Biochemist: A tyrosine juts from a helix at this site on a MarR family transcriptional regulator, and the binder facing it is an antibody Fv.

The target: MSTGFYKTMPEVDGRKRCVVGIRGQTEDPAYPVDIWFDSLKSVANVLSIENQQLLKIIAEYEPKTITELAALTGRAVSNVSRTLKTLKKYDLVTLIRSKNTLSARINHQEFVVVINNEK

The starting antibody: VH: EVQLLESGGGLVQPGGSLRLSCAASGFTSRVIGESWVRQAPGKGLEWVSSIDSKSGGTYYADSVKGRFTISRDNSKNTLYLQMNSLRAEDTAVYYCARSSLGDDRPVGGLDVWGQGTTVTVSS VL: QAVLTQPASLSASPGASASLTCTLRSGISVGDYNIYWYQQKPGSPPQYLLRYSSDSDKQQGSGVPSRFSGSKDASANAGILLISGLQSEDEADYYCMIINGFIPVFGGGTKLTVL

Structure prediction before any mutation:
Amino acid sequence: MSTGFYKTMPEVDGRKRCVVGIRGQTEDPAYPVDIWFDSLKSVANVLSIENQQLLKIIAEYEPKTITELAALTGRAVSNVSRTLKTLKKYDLVTLIRSKNTLSARINHQEFVVVINNEK
Amino acid sequence: EVQLLESGGGLVQPGGSLRLSCAASGFTSRVIGESWVRQAPGKGLEWVSSIDSKSGGTYYADSVKGRFTISRDNSKNTLYLQMNSLRAEDTAVYYCARSSLGDDRPVGGLDVWGQGTTVTVSS
Amino acid sequence: QAVLTQPASLSASPGASASLTCTLRSGISVGDYNIYWYQQKPGSPPQYLLRYSSDSDKQQGSGVPSRFSGSKDASANAGILLISGLQSEDEADYYCMIINGFIPVFGGGTKLTVL
């Protein structure tokens, strides 16, 4: 039966887990995939330790501007902005515009990468 | 305006222990982190340890990892550095410093420094 | 290889300008980092001077004279501290710093002599 009913991944302590799929390596997943990547290498690049730390800072400090986020990380605004555009492309952050300022909000706190080698 | 004052330095034998304190007073503008930075006689500045103000996450230089512990008592507005298994190369003036976002343009670096406390490790 | 490299010493005359460099190692780019500068006089703690990221994103420390300014030289992969109108009290050690992976990293410092 190929109906449109999908199981949602159970929450842990009220936290939703983002299901990450890899094209060609995630087949018939038990839960719907939230974010698709082309390769495990691209997952490692986008969810690098540095980018995970940036996401954690955004969640913990809720900086009001990209300039504040840059100061929190010690990185130049242009560098942080490029990273945020990449993270936005993968739906890992949302950019919020307020008058003359831009801020970021994280979309996910926990990730599950699904690799299924049955085919 | 914030003022930082270190204490607890002194003369200690190799293998000994000391506990440094850094008392803060005055106005504090959105503190994001606190650090210990040391300076050996005639040498430059060397970062030792930091604590994140929000998460309480701690960071250590490889040279002190496992021997030093940074901590904070928020009720006393005081930063600590517990130094164990001291070695001659730990001889230095130890400064505490704060990182803040400020009120206007963000700073982010070590923008407020204490006067320093001297630690001498000598056999 | 040291993350930040500063010349050990620099001399300049009163009223002249001094340009102090802070070179980042290969593999990291000055364009990606905030550059922090500190002044330290003998027997005193370091004092924060300024942060420079770009002409539109910089911050001067409280009470720091406007004759102190920051810049970057992308071709040399370096941060620069410019001190114009040198005065005798500017004789000091100067340190640059970046935050790399949430860890402050200092340069070796430059002793500025005003003769």

Structural biologist: Structures and binding outcomes here are all computed, not measured. H: and L: mark the antibody's heavy and light chains, and unprefixed residues are the target's. Numbering runs sequentially along each chain. Each mutant is built on the best design so far, the reference, and compared with it.

Biochemist: Tell me what L:Tyr33Gly does to affinity.

Structural biologist: Lowers it sharply, in the prediction. This CDR-L1 tyrosine rests against Arg75, and the mutant cannot be placed reliably on the target. Glycine may leave the loop too flexible.

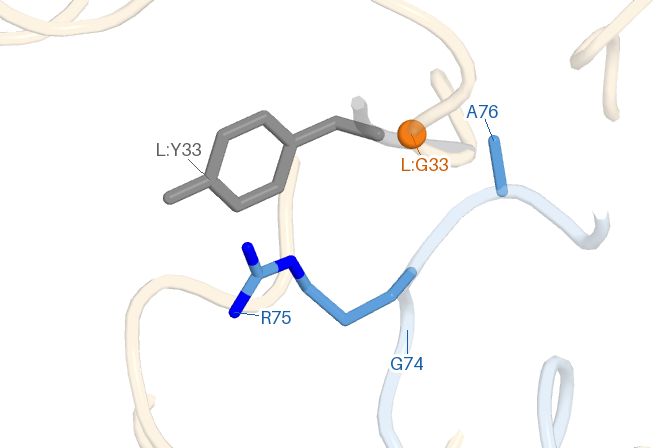
L:Tyr33Gly laid onto the earlier design's pose, with the old side chain gray, the new orange, and target Gly74, Arg75 and Ala76 blue. Each close-up shows one of several predicted models, with close polar atoms joined by dashes; a bond that most other predictions lack is treated as absent in the text.

Biochemist: Does L:Asp32Glu, next door, hurt binding?

Structural biologist: Yes, it hurts predicted binding. Glutamate keeps the Arg82 salt bridge and the hydrogen bonds with Ala76 and Asn79, but its backbone no longer bonds to Arg75. The extra length may displace the loop.

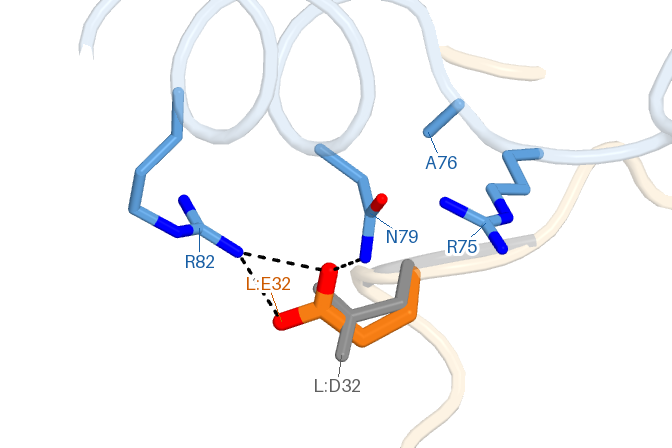
L:Asp32Glu with target Arg75, Ala76, Asn79 and Arg82.

Biochemist: Is L:Asp57Thr an improvement over the reference?

Structural biologist: Yes, a predicted improvement, and it becomes the reference. In CDR-L2, aspartate only grazes Thr67 and Val77. Threonine settles against Val77, whose nonpolar surface probably prefers a methyl group to a charge.

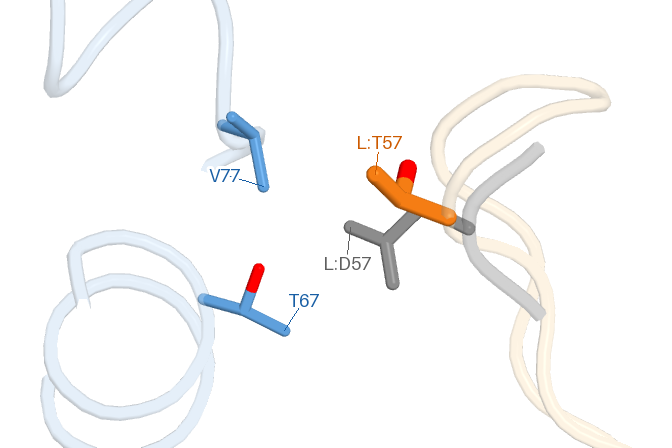
L:Asp57Thr with target Thr67 and Val77.

Biochemist: Describe the predicted consequence of H:Lys54Trp.

Structural biologist: Decline. It's a large one. The CDR-H2 lysine lies against Tyr61, whereas the mutant yields no trustworthy binding arrangement. A rigid indole may not fit where a flexible chain does.

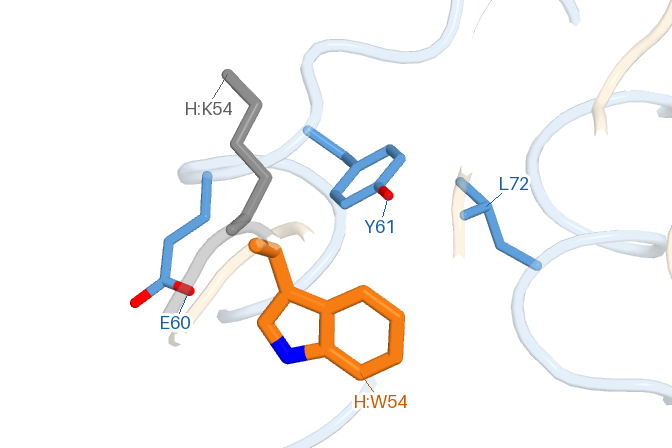
H:Lys54Trp with target Glu60, Tyr61 and Leu72.

Biochemist: If we introduce L:Asp32Gly, should we expect improvement?

Structural biologist: No, expect a decline. The backbone bond with Ala76 survives, but the Arg82 salt bridge goes, as do the hydrogen bond and packing with Asn79. Since glutamate also falls short, both charge and reach seem to matter.

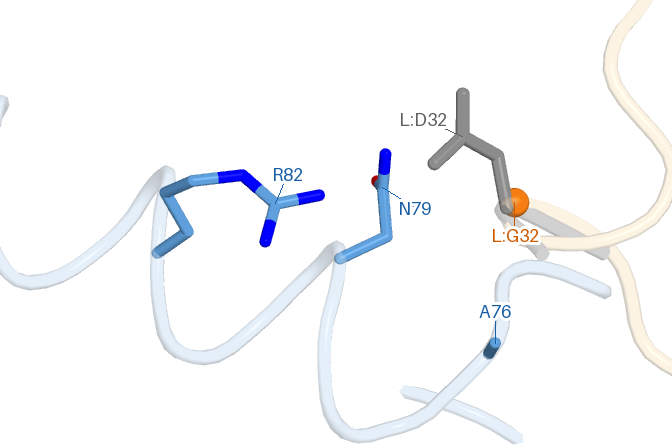
L:Asp32Gly with target Ala76, Asn79 and Arg82.

Biochemist: How would binding shift with H:Gly108Ala?

Structural biologist: It is expected to weaken greatly. This CDR-H3 glycine hardly meets Ala71, while alanine packs against it. That contact alone doesn't explain the loss; perhaps the methyl crowds the interface or distorts the loop.

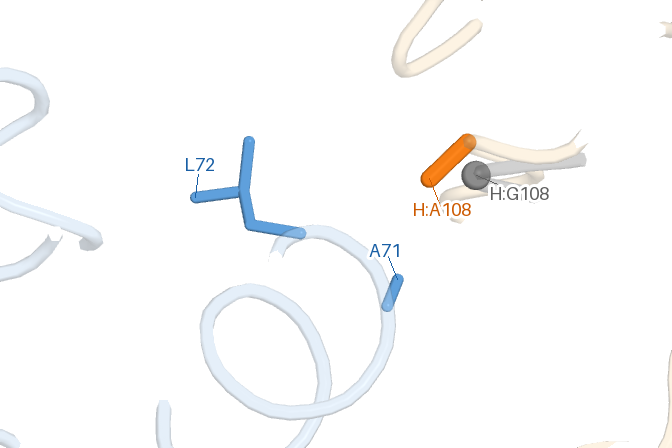
H:Gly108Ala with target Ala71 and Leu72.

Biochemist: Tell me what L:Ile99Lys does to affinity.

Structural biologist: Raises it, as modelled, so the substitution is kept. Both residues pack against Gly74 from CDR-L3, but lysine also hydrogen-bonds to the backbone of Ala71 and Leu72. Carbonyls exposed at a helix end plausibly suit its positive charge. Elsewhere, the H:Lys54 backbone gains a bond to Tyr61, L:Gly101 pairs backbones with Thr73, and L:Phe102 trades Gln53 for Tyr61.

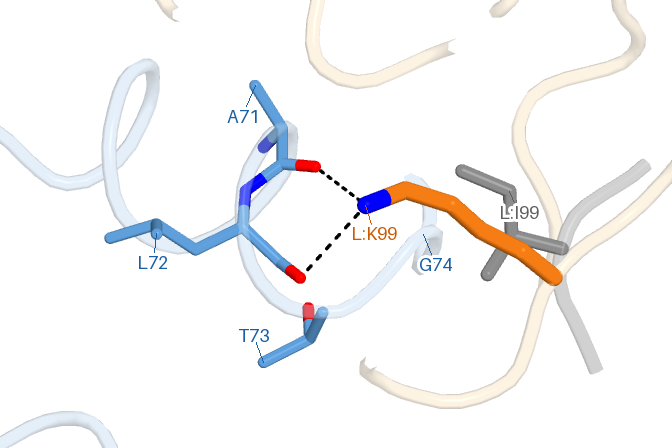
L:Ile99Lys with target Ala71, Leu72, Thr73 and Gly74.

Biochemist: Does L:Asn34Gln hurt binding?

Structural biologist: No, predicted binding is essentially unchanged, and asparagine stays. In CDR-L1, glutamine retains the Gly74 contacts and the bond to Arg75's backbone. It loses the bond to Ala70's backbone but leans on Arg75, possibly an even exchange.

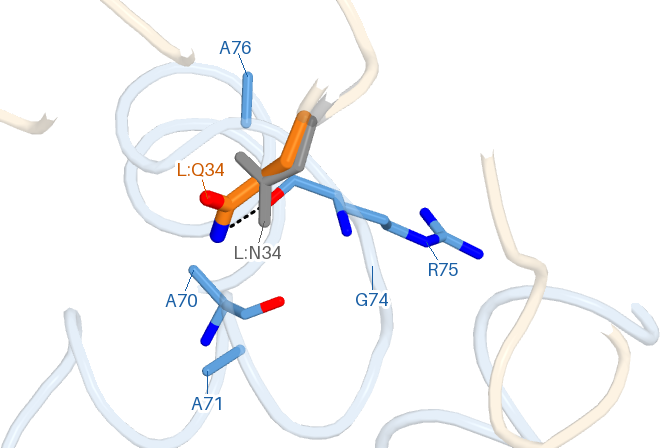
L:Asn34Gln with target Ala70, Gly74 and Arg75.

Biochemist: Is L:Gly101Asn an improvement over the reference?

Structural biologist: Yes, a computed improvement, and it carries forward. This CDR-L3 position keeps its backbone bond with Thr73, while the new side chain hydrogen-bonds to Gln53 and rests on Ile57. Those additions probably account for the gain.

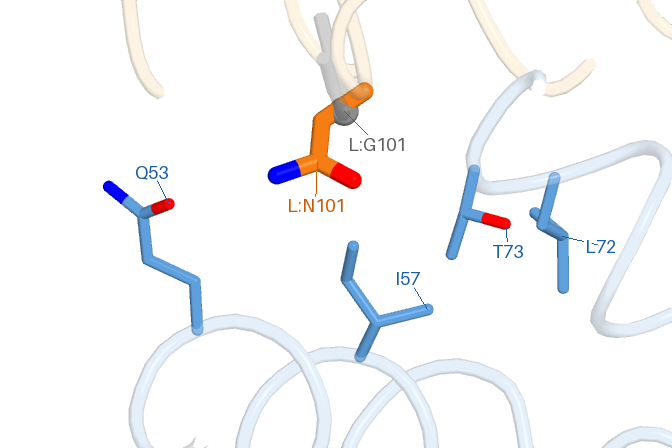
L:Gly101Asn with target Gln53, Ile57 and Thr73.

Biochemist: What is predicted for L:Asn34Gln on this new reference?

Structural biologist: Unchanged. Glutamine again swaps the Ala70 bond for packing against Arg75. The H:Ser53 backbone now bonds to Tyr61, H:Pro106 meets Ala71 and L:Lys99 meets Thr73, yet these bring no net benefit, so asparagine remains.

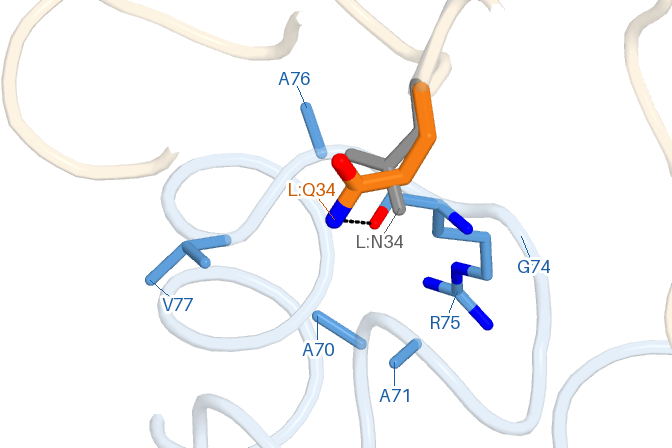
L:Asn34Gln with target Ala70, Ala71, Gly74 and Arg75.

Biochemist: Should we expect L:Tyr33Gln to improve the binder?

Structural biologist: No, expect no meaningful change, and the reference stands. Here the tyrosine only skims Gly74, Arg75 and Ala76, and glutamine skims Gly74 and Ala76. The ring apparently contributes little in this setting.

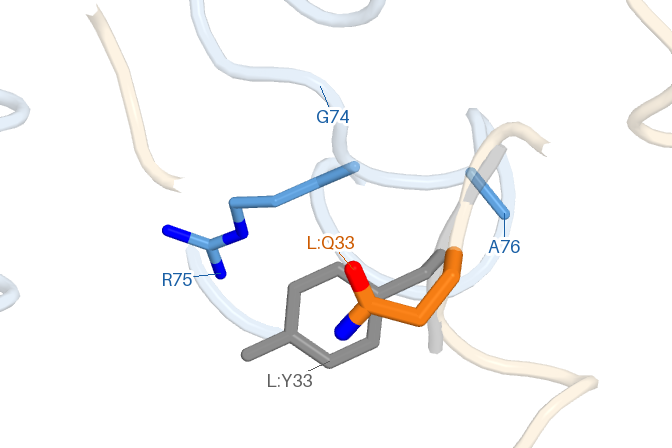
L:Tyr33Gln with target Gly74, Arg75 and Ala76.

Biochemist: How would binding shift with H:Ser55Phe?

Structural biologist: It is predicted not to shift, so serine stays. In CDR-H2, serine scarcely reaches Glu60, while phenylalanine lies across Lys56, Glu60 and Tyr61. The H:Ser53 backbone gains a bond to Tyr61, and H:Asp52 escapes the like charge of Glu60 but stops packing against Tyr61. Gains and losses may cancel.

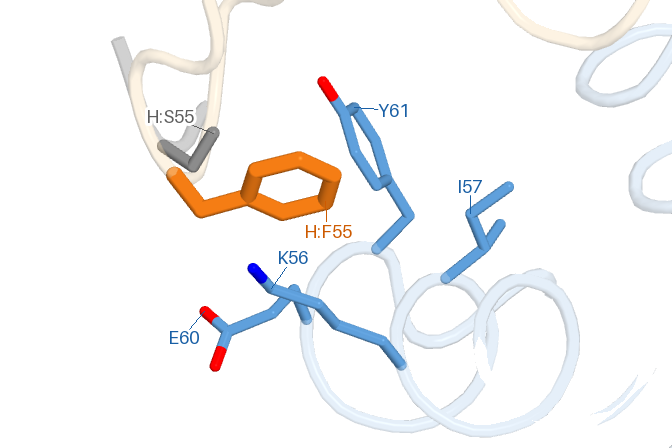
H:Ser55Phe with target Lys56, Glu60 and Tyr61.

Biochemist: Tell me what L:Tyr33Leu does to affinity.

Structural biologist: Leaves it about the same in the prediction, so it isn't adopted. Like tyrosine, leucine merely brushes Gly74, Arg75 and Ala76, suggesting that no polar group is needed here.

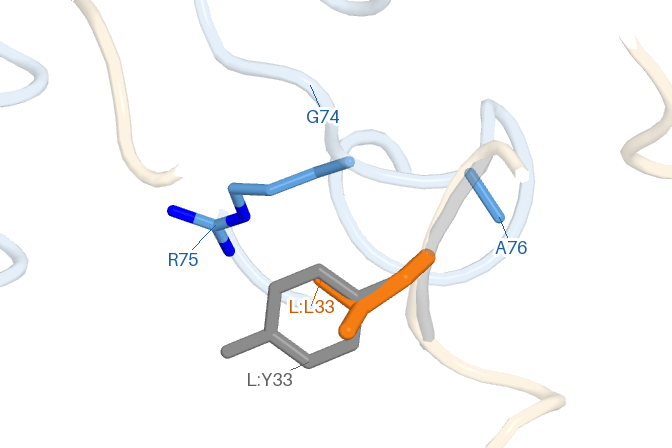
L:Tyr33Leu with target Gly74, Arg75 and Ala76.

Biochemist: Does L:Tyr33Ile hurt binding?

Structural biologist: No, modelled binding holds steady, and tyrosine stays. Isoleucine makes the same faint contacts, though L:Asp32 loses its hydrogen bond to Asn79. Of the replacements here only glycine suffers, which fits a role in supporting the loop, although that comparison uses an earlier reference.

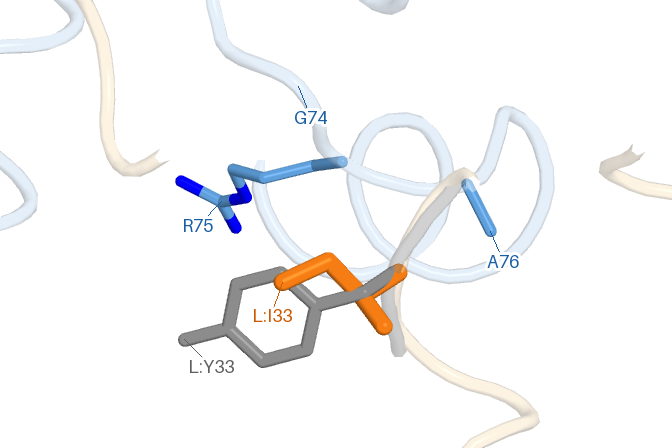
L:Tyr33Ile with target Gly74, Arg75 and Ala76.

Biochemist: Is H:Arg30Asn an improvement over the reference?

Structural biologist: No, it's predicted to be on par and isn't kept. The CDR-H1 arginine forms a salt bridge with Glu68, while asparagine finds no lasting contact. The bridge seems dispensable, perhaps because water competes for both charges.

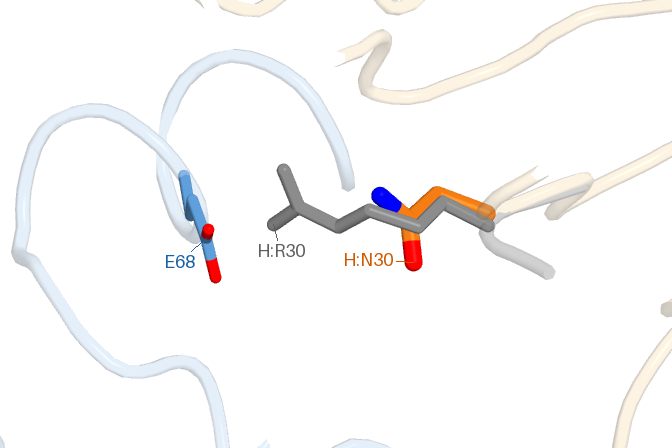
H:Arg30Asn with target Glu68.

Biochemist: Describe the predicted consequence of L:Asn101Phe.

Structural biologist: None. Phenylalanine gives up the Gln53 hydrogen bond, keeps the backbone bond with Thr73, and nestles against Gln53, Leu54, Ile57 and Thr73. Broader packing may offset the lost bond. The reference keeps asparagine.

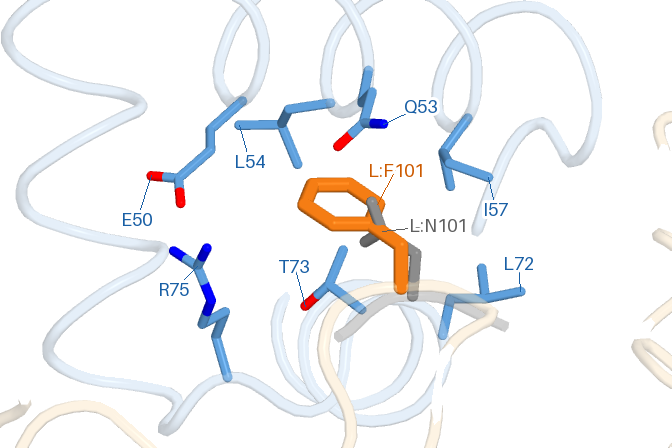
L:Asn101Phe with target Gln53, Leu54, Ile57 and Thr73.

Biochemist: Which design comes out best overall?

Structural biologist: The one carrying L:Asp57Thr, L:Ile99Lys and L:Gly101Asn. It is predicted to bind far better than the start, with a confidently modelled interface.

Its sequence: VH: EVQLLESGGGLVQPGGSLRLSCAASGFTSRVIGESWVRQAPGKGLEWVSSIDSKSGGTYYADSVKGRFTISRDNSKNTLYLQMNSLRAEDTAVYYCARSSLGDDRPVGGLDVWGQGTTVTVSS VL: QAVLTQPASLSASPGASASLTCTLRSGISVGDYNIYWYQQKPGSPPQYLLRYSSDSTKQQGSGVPSRFSGSKDASANAGILLISGLQSEDEADYYCMIKNNFIPVFGGGTKLTVL

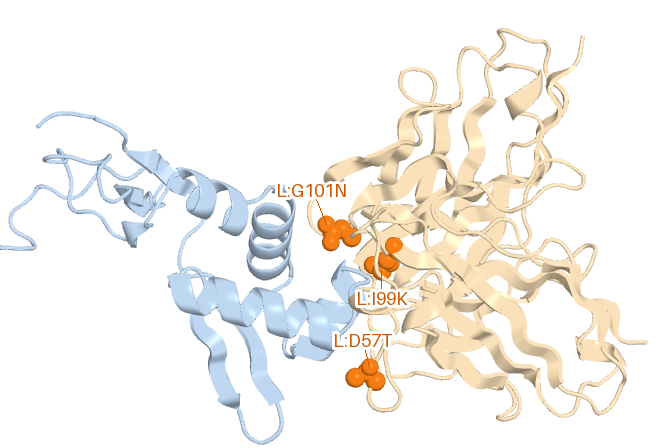
The final complex, with the target pale blue, the binder pale orange, and side chains that differ from the start as orange spheres.

Biochemist: So what does this target want from a binder?

Structural biologist: The predictions favor hydrogen bonds to the exposed backbone from Ala70 to Ala76, with lysine at L:99 and an amide at L:34. They prefer aspartate at L:32, facing Asn79 and Arg82, threonine over aspartate at L:57, beside Val77, and a side chain at L:101 that reaches Ile57, whether asparagine or phenylalanine. H:Ile32, H:Leu101 and L:Phe102 cover the nonpolar patch of Ile57, Tyr61 and Leu72, though no substitution tests them.

They disfavor glycine or glutamate at L:32, glycine at L:33, tryptophan in place of H:Lys54, and even alanine in place of H:Gly108. Extra packing at H:55 and the salt bridge from H:30 make little difference to predicted binding.